Student: How does a binder grip a site where greasy helical side chains lie beside loops with exposed polar backbone? The target is an anti-sigma factor antagonist from Actinomycetes, and the binder is a 93-residue minibinder.

Target: MTATVQTTVVDEHRVLSIAGELDAAASPAIGEQVQRLLDERSAGTIVIDLSDVSFLDSSALTMLIQARNRATADSIPLAVVLDDNDRVEKLIKITGLSGVFDLYPNVADALREERH

Starting binder: NDDDDLREDAAEVIKSYKILMELLKLAAKKVKNPKLRSSLLSQARELREKKREFEEDIAEIDEDDEEAQELTAQVKMLLRARISLAIKEIKAN

A model of the two together, with the target as the first chain:
């Protein structure tokens, strides 16, 4: 219960905003929400907004990689937003995932750059 | 003590980079989806560069640096999780 999550619908897009500690306690439930968004097969982009995440551990990283792999396999646009979150950005870079996630500095850019 | 922990964790991180690169290349050979295959190969190339950068960083680091100790331990655990996931994905195919 150390993370909060909110889903926002923008046209065809789904924005899942996560705040707090994204750890082993939170990751299963949030991962299920991401999988449900992928199952919808909406025409828009799924955005995972990590800007307010203060802590990210191996459970969270596994969940995010699995979501990205499935999105890639199913050709579903999935974007990750990091607005002024140096800590999470550093972890993504040092673990070799800079090119895996489509990273954006804010939600508006993530939705604007998506084209299909 | 602290010095031994950082050196032990750093050694595992370096080994984990190498293992993960090899697993991602193997996974890429088994995957039929061209976009996923390309992503896996790109990840392996990125990991090679991050391993080199990590080796340079750790060579210059103060072994008593608590932030470096915490980061290195965290990276160790994250790379272990990536390896475990890569193995699971290879076995699923």
């Amino acid at each position: 219960m150390t993370a909060t999550v909110q889903t926002t619908v923008v046209d065809e897009h789904r924005v899942l905003s996560i705040a707090g500690e994204l750890d082993a306690a939170a990751s299963p439930a949030i991962g299920e929400q991401v999988q449900r968004l992928l199952d919808e097969r909406s025409a828009g982009t799924i955005v995972i907004d990590l800007s307010d995440v203060s802590f990210l551990d191996s459970s969270a990283l596994t969940m995010l990689i699995q979501a990205r792999n499935r999105a890639t396999a199913d050709s579903i646009p999935l974007a990750v937003v990091l607005d002024d979150n140096d800590r999470v950005e550093k972890l993504i870079k040092i673990t070799g995932l800079s090119g895996v996630f489509d990273l954006y500095p804010n939600v508006a850019d993530a939705l604007r750059e998506e084209r299909h | 003590n602290d010095d031994d922990d950082l050196r032990e964790d750093a050694a595992e991180v370096i080994k984990s980079y190498k293992i993960l690169m090899e697993l991602l290349k193997l996974a890429a050979k088994k995957v039929k989806n061209p976009k996923l295959r390309s992503s896996l190969l790109s990840q392996a190339r990125e990991l090679r560069e991050k391993k080199r950068e990590f080796e340079e960083d750790i060579a210059e680091i103060d072994e008593d640096d608590e932030e470096a100790q915490e980061l290195t331990a965290q990276v160790k655990m994250l790379l272990r999780a990536r390896i475990s996931l890569a193995i699971k994905e290879i076995k699923a195919n």

Tutor: In general, it must cover the nonpolar surface while giving buried polar groups hydrogen-bonding partners. Here the binder's second helix meets the target's Gly96 to Val100 loop, and its third lies across the target helices bearing Leu61 and Leu91. All the structures and outcomes we discuss are computed, not measured.

Student: Taking the starting design as the current lead, what does E46D+V75M+E89N do?

Tutor: The modelled interface deteriorates sharply. Binder Glu46 hydrogen-bonds to the target's backbone at Leu97, Ser98 and Gly99, and to the Ser98 side chain. The shorter Asp46 only rests against Gly96. Binder Met75 keeps valine's contact with target Ile94, and position 89 stays peripheral, so lost reach at 46 is the likeliest cause.

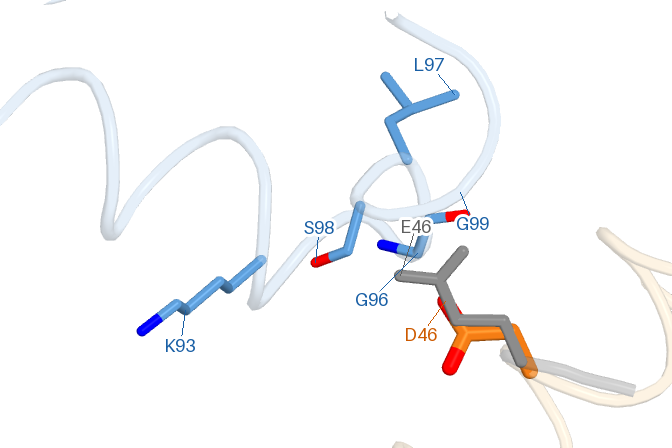
E46D beside target Lys93 and Gly96 to Gly99, with the old side chain gray, the new one orange and target residues blue. Dashes in these pictures mark polar contacts in a single prediction; the discussion ignores those that don't recur across predictions.

Student: What about L36T+Q43V+E46M+L79S?

Tutor: It is a much poorer predicted binder, with no reliable placement on the target. Methionine cannot reproduce Glu46's hydrogen bonding, but the mutant also replaces binder Leu36, Gln43 and Leu79, which touch target Asn69 and Thr72, Val100, and Thr95 respectively. The blame cannot be apportioned.

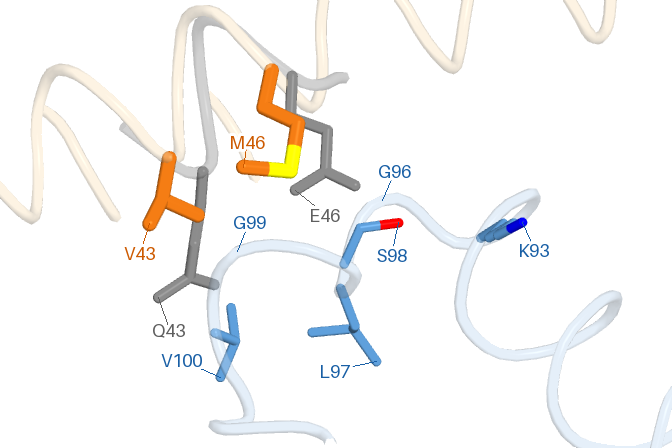
E46M and Q43V overlaid on the earlier design's pose, near target Lys93 and Gly96 to Val100.

Student: And K35R alone?

Tutor: The modelled interface is essentially unchanged. Binder Lys35, on the second helix, grazes target Thr72 and Ser75. Arginine gains a hydrogen bond to Ser75, while neighbouring Leu36 loses Thr72. A bond at the rim probably earns little because water competes for it. The substitution is not kept.

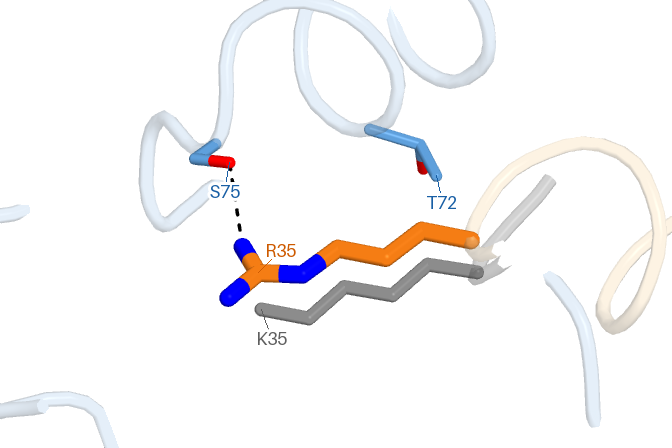
K35R near target Thr72 and Ser75.

Student: How does K35E+L36K+L78F+L85H fare?

Tutor: This is a far poorer predicted binder, and its pose is uncertain. On the third helix, binder Leu78 nestles among target Asp57, Ser58, Leu61, Leu91 and Thr95, while Leu85 covers Thr62, Ile65 and Gln66. Phenylalanine may crowd the former spot and histidine may be too polar for the latter, though the charge changes at 35 and 36 could also matter.

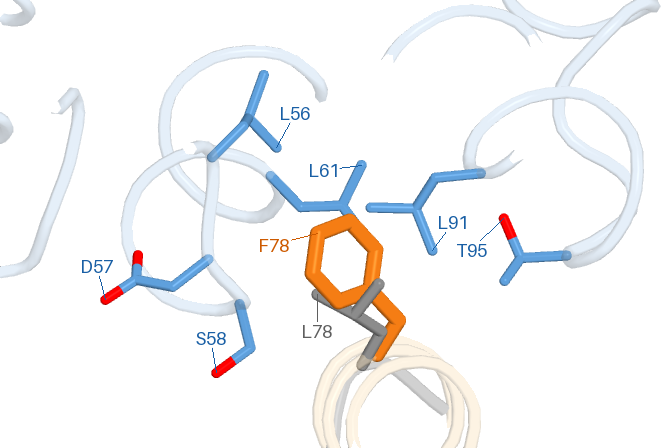
L78F among target Leu56, Asp57, Ser58, Leu61, Leu91 and Thr95.

Student: What happens with K50N?

Tutor: It is neither a better nor a poorer predicted binder, so the current lead stands. Binder Lys50, on the second helix, leans against target Lys93. Asparagine instead touches Ile94 and hydrogen-bonds to the backbone of Lys93 and Ile94. Those bonds may simply repay the cost of displacing water.

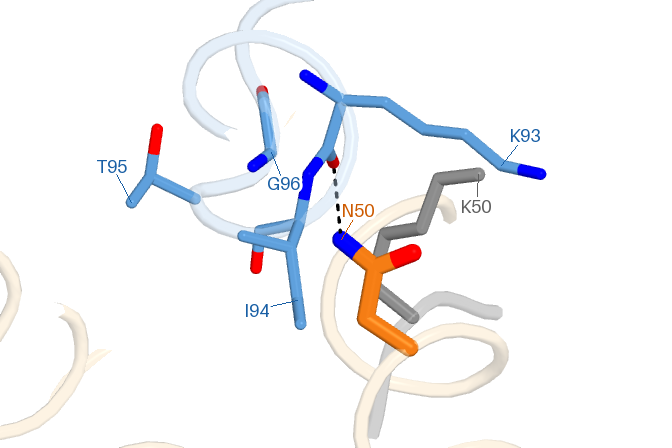
K50N beside target Lys93 to Gly96.

Student: And K35M+E46R+M77F+E89N?

Tutor: The modelled interface deteriorates badly. Binder Arg46 merely brushes target Ser98 and Gly99, with none of glutamate's hydrogen bonds, and binder Leu47 loses target Gly96. The other substituted positions are marginal before and after. I infer that the loop favors an acceptor such as carboxylate over a positively charged donor.

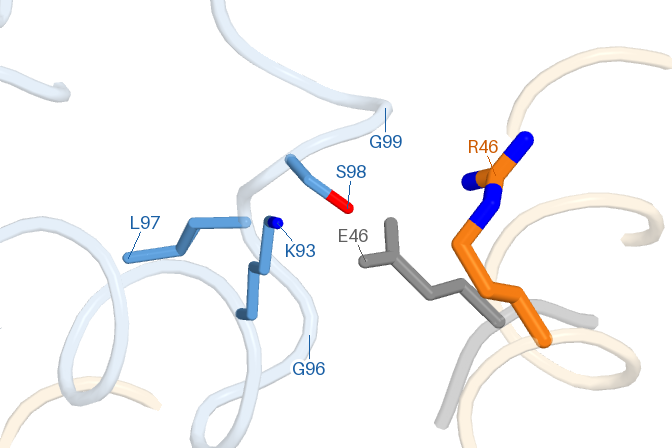
E46R near target Lys93 and Gly96 to Gly99.

Student: What does E46F do by itself?

Tutor: It makes a much poorer predicted binder. The ring lies against target Gly96, Ser98 and Gly99 but cannot supply the hydrogen bonds. Binder Leu47 and Lys50 also lose their contacts with target Gly96 and Lys93. This substitution isolates position 46, and suggests that covering the loop is no replacement for bonding to it.

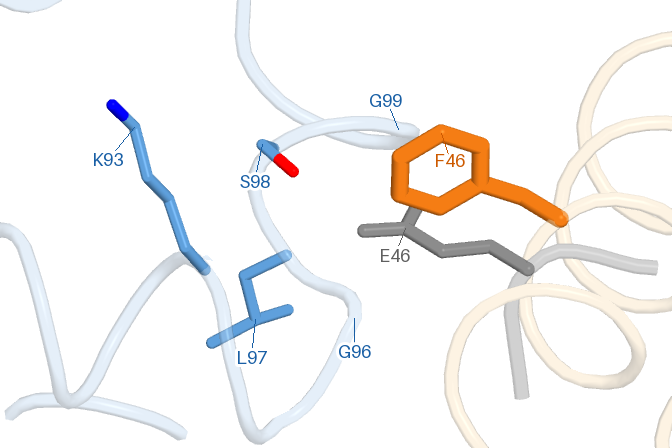
E46F beside target Lys93 and Gly96 to Gly99.

Student: What comes of Q43N+R82E+E89R?

Tutor: The modelled interface deteriorates severely, leaving no trustworthy pose. Binder Arg82 reaches from the third helix across target Ile65 and Leu97 and hydrogen-bonds to the Thr95 backbone. Glutamate is shorter and cannot donate to a carbonyl. That is a plausible cause, but the accompanying substitutions prevent a firm assignment.

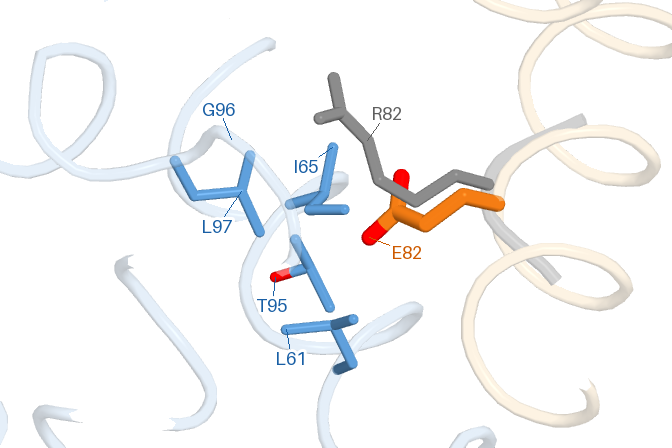
R82E overlaid on the earlier design's pose, near target Leu61, Ile65 and Thr95 to Leu97.

Student: And Y17E+E46Q+L47Q?

Tutor: That mutant is a far poorer predicted binder. Binder Gln46 retains a hydrogen bond to the target's Gly99 backbone but loses Leu97 and Ser98. On the first helix, replacing Tyr17 removes a bond to the target's Ile94 backbone, and Gln47 only skims Gly96, where leucine sat snugly. New contacts, including binder Asn33 with target Ala73, apparently cannot compensate.

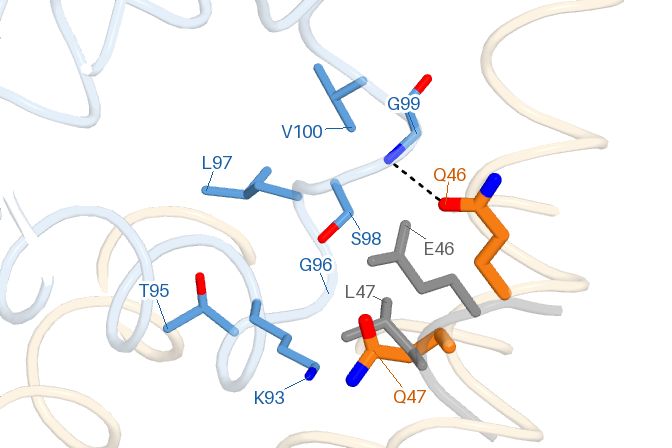
E46Q and L47Q near target Lys93 and Thr95 to Val100.

Student: What about A27L?

Tutor: The modelled interface improves, and this becomes the current lead. Binder position 27, on the first helix, has no consistent target contact as either alanine or leucine, so the contacts do not explain the gain. Leucine might steady the binder's own fold, but that is conjecture.

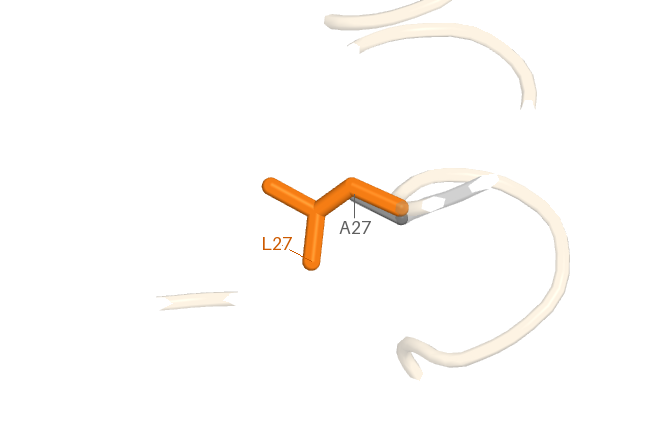
A27L, with no target residue close enough to be drawn.

Student: With Leu27 in place, how does N33V+Q74A+L79A do?

Tutor: It is a much poorer predicted binder, without a dependable pose. In the current lead, binder Gln74 hydrogen-bonds to target Arg87 and the Leu56 backbone and touches Leu91, while binder Leu79 covers target Thr95. Alanines probably leave these unserved, although changing Asn33 could also disturb a binder loop.

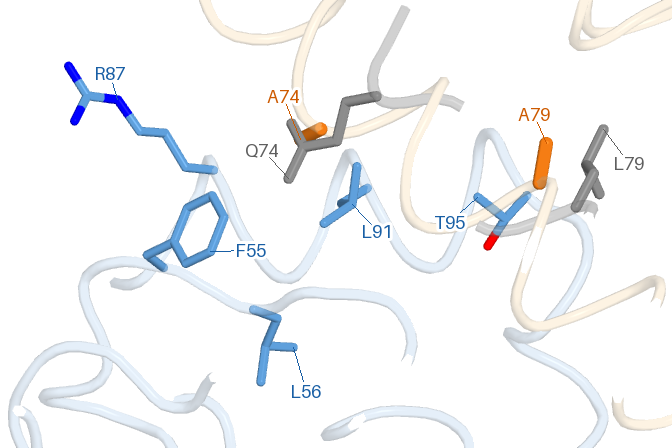
Q74A and L79A near target Phe55, Leu56, Arg87, Leu91 and Thr95.

Student: And L36W+L71Q+L85A?

Tutor: The modelled interface deteriorates markedly. Binder Trp36 gains a hydrogen bond to target Asn69 but gives up Thr72. Binder Gln71 loosens leucine's contact with target Lys90, and Ala85 is too short to cover target Ile65 and Gln66. Lost nonpolar contact seems to outweigh the new bond.

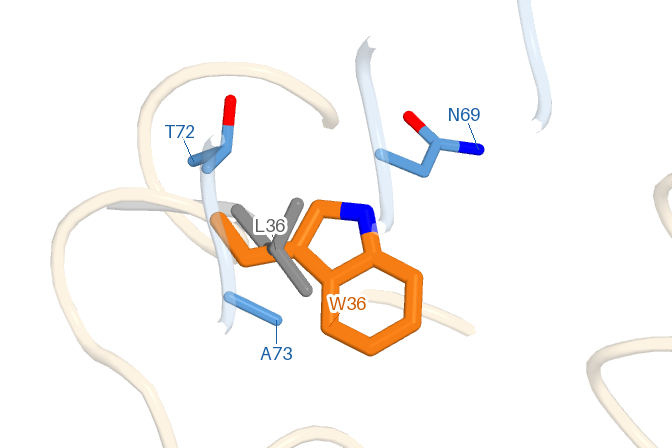
L36W near target Asn69, Thr72 and Ala73.

Student: What is the result of N1S+K50Q+M77N+L78V?

Tutor: A better predicted binder, and all its substitutions pass into the current lead. Binder Gln50 touches target Ile94 as well as Lys93. The smaller Val78 keeps target Ser58, Leu61 and Thr95 but releases Asp57 and Leu91, while binder Val75 gains target Thr95. Position 1 stays clear of the target and 77 remains marginal. Closer seating around Ile94 and Thr95 may help, but no substitution earns the credit alone.

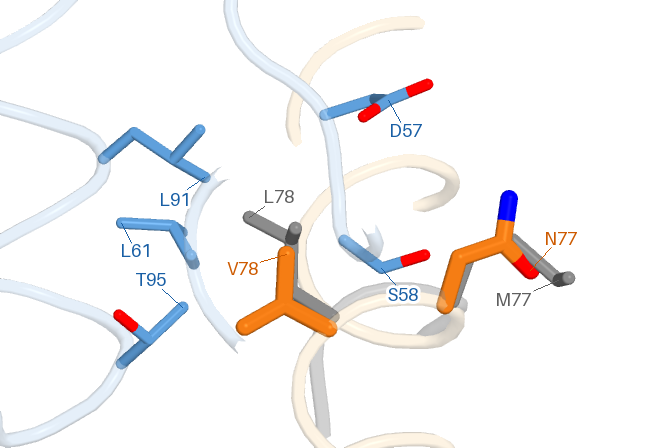
L78V and M77N near target Asp57, Ser58, Leu61, Leu91 and Thr95.

Student: How does L85I compare with that?

Tutor: The modelled interface holds about level, and Leu85 stays. Isoleucine keeps target Ile65 and trades Gln66 for Thr62, while binder Glu46 loses its bond to the target's Leu97 backbone. Either branching pattern seems to cover this patch adequately.

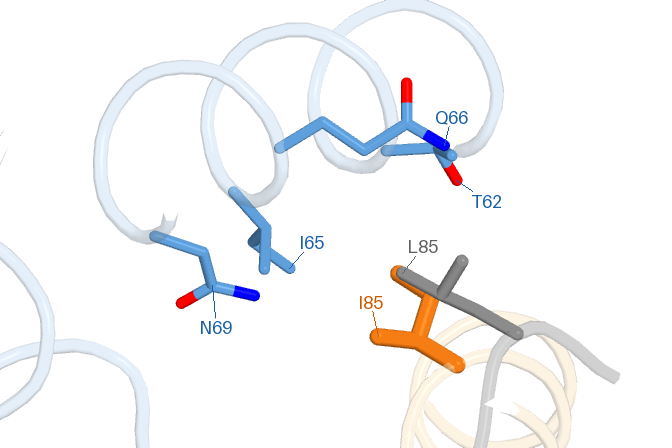
L85I beside target Thr62, Ile65, Gln66 and Asn69.

Student: And E46S+L71V+L85F?

Tutor: We get a far poorer predicted binder. Binder Ser46 touches only target Gly96, apparently too short to bond with the loop. Binder Val71 loses target Lys90, and Phe85 meets target Thr62 and Gln66 but leaves Ile65. Position 46 is again a suspect, though the other losses may contribute.

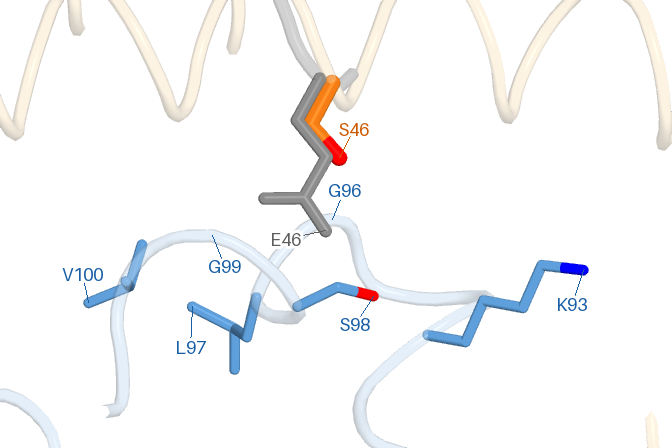
E46S near target Lys93 and Gly96 to Val100.

Student: What does Q74N+V78I+E89A do?

Tutor: The modelled interface improves, making this the current lead. Binder Asn74 keeps the hydrogen bond to the target's Leu56 backbone and exchanges Leu91 for Phe55 and Asp57. Binder Ile78 regains target Asp57 and Leu91, plausibly filling the space better than valine, while Ala89 makes no lasting contact. The substitutions cannot be credited separately. Binder Glu46 also loses its backbone bonds to target Leu97 and Gly99, so those appear dispensable here.

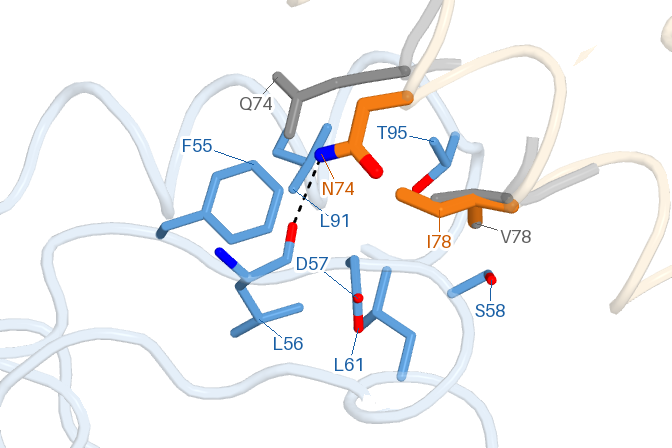
V78I and Q74N among target Phe55 to Ser58, Leu61, Leu91 and Thr95.

Student: Which design comes out best overall?

Tutor: That one, carrying N1S+A27L+K50Q+Q74N+M77N+L78I+E89A relative to the start. It is a far better predicted binder than the starting design, and its interface is modelled with confidence.

Final binder: SDDDDLREDAAEVIKSYKILMELLKLLAKKVKNPKLRSSLLSQARELREQKREFEEDIAEIDEDDEEAQELTANVKNILRARISLAIKAIKAN

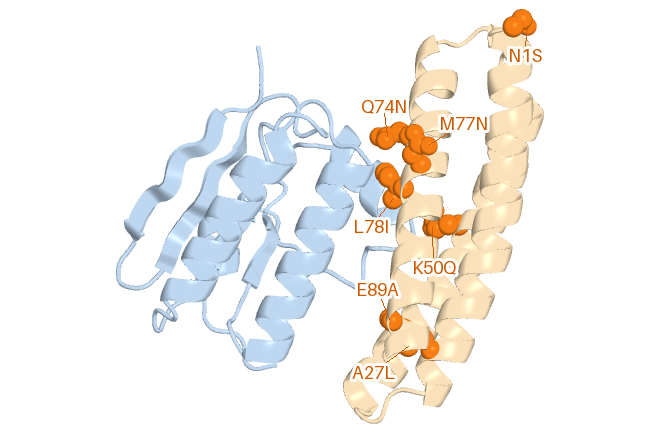
The final complex, with the target pale blue, the binder pale orange and side chains that differ from the start as orange spheres.

Student: So what does this target want from a binder?

Tutor: The predictions favor glutamate at binder position 46, hydrogen-bonded to the backbone and side chain of target Ser98. Every mutant replacing it is a much poorer predicted binder, although only phenylalanine appears in isolation.

They also favor branched aliphatic side chains along the third helix: Ile78 between target Leu61, Leu91 and Thr95, Val75 and Leu79 around target Ile94 and Thr95, and leucine or isoleucine at 85 over target Ile65.

Around these, the best model uses polar groups that reach the target's backbone: binder Tyr17 to Ile94, Asn74 to Leu56, and Arg82 to Thr95 and Gly96. Binder Gln50 lies against target Lys93 and Ile94, and binder Glu70 forms a salt bridge with target Arg87. Leucine at 27 is favored despite lying away from the interface.

The clearest thing to avoid is replacing Glu46. With less certainty, since they come in combinations, avoid charge reversal at 82, aromatic rings at 78 or 85, and alanine at 74, 79 or 85. Extra hydrogen bonds from 35 or 50 bring no predicted gain on their own.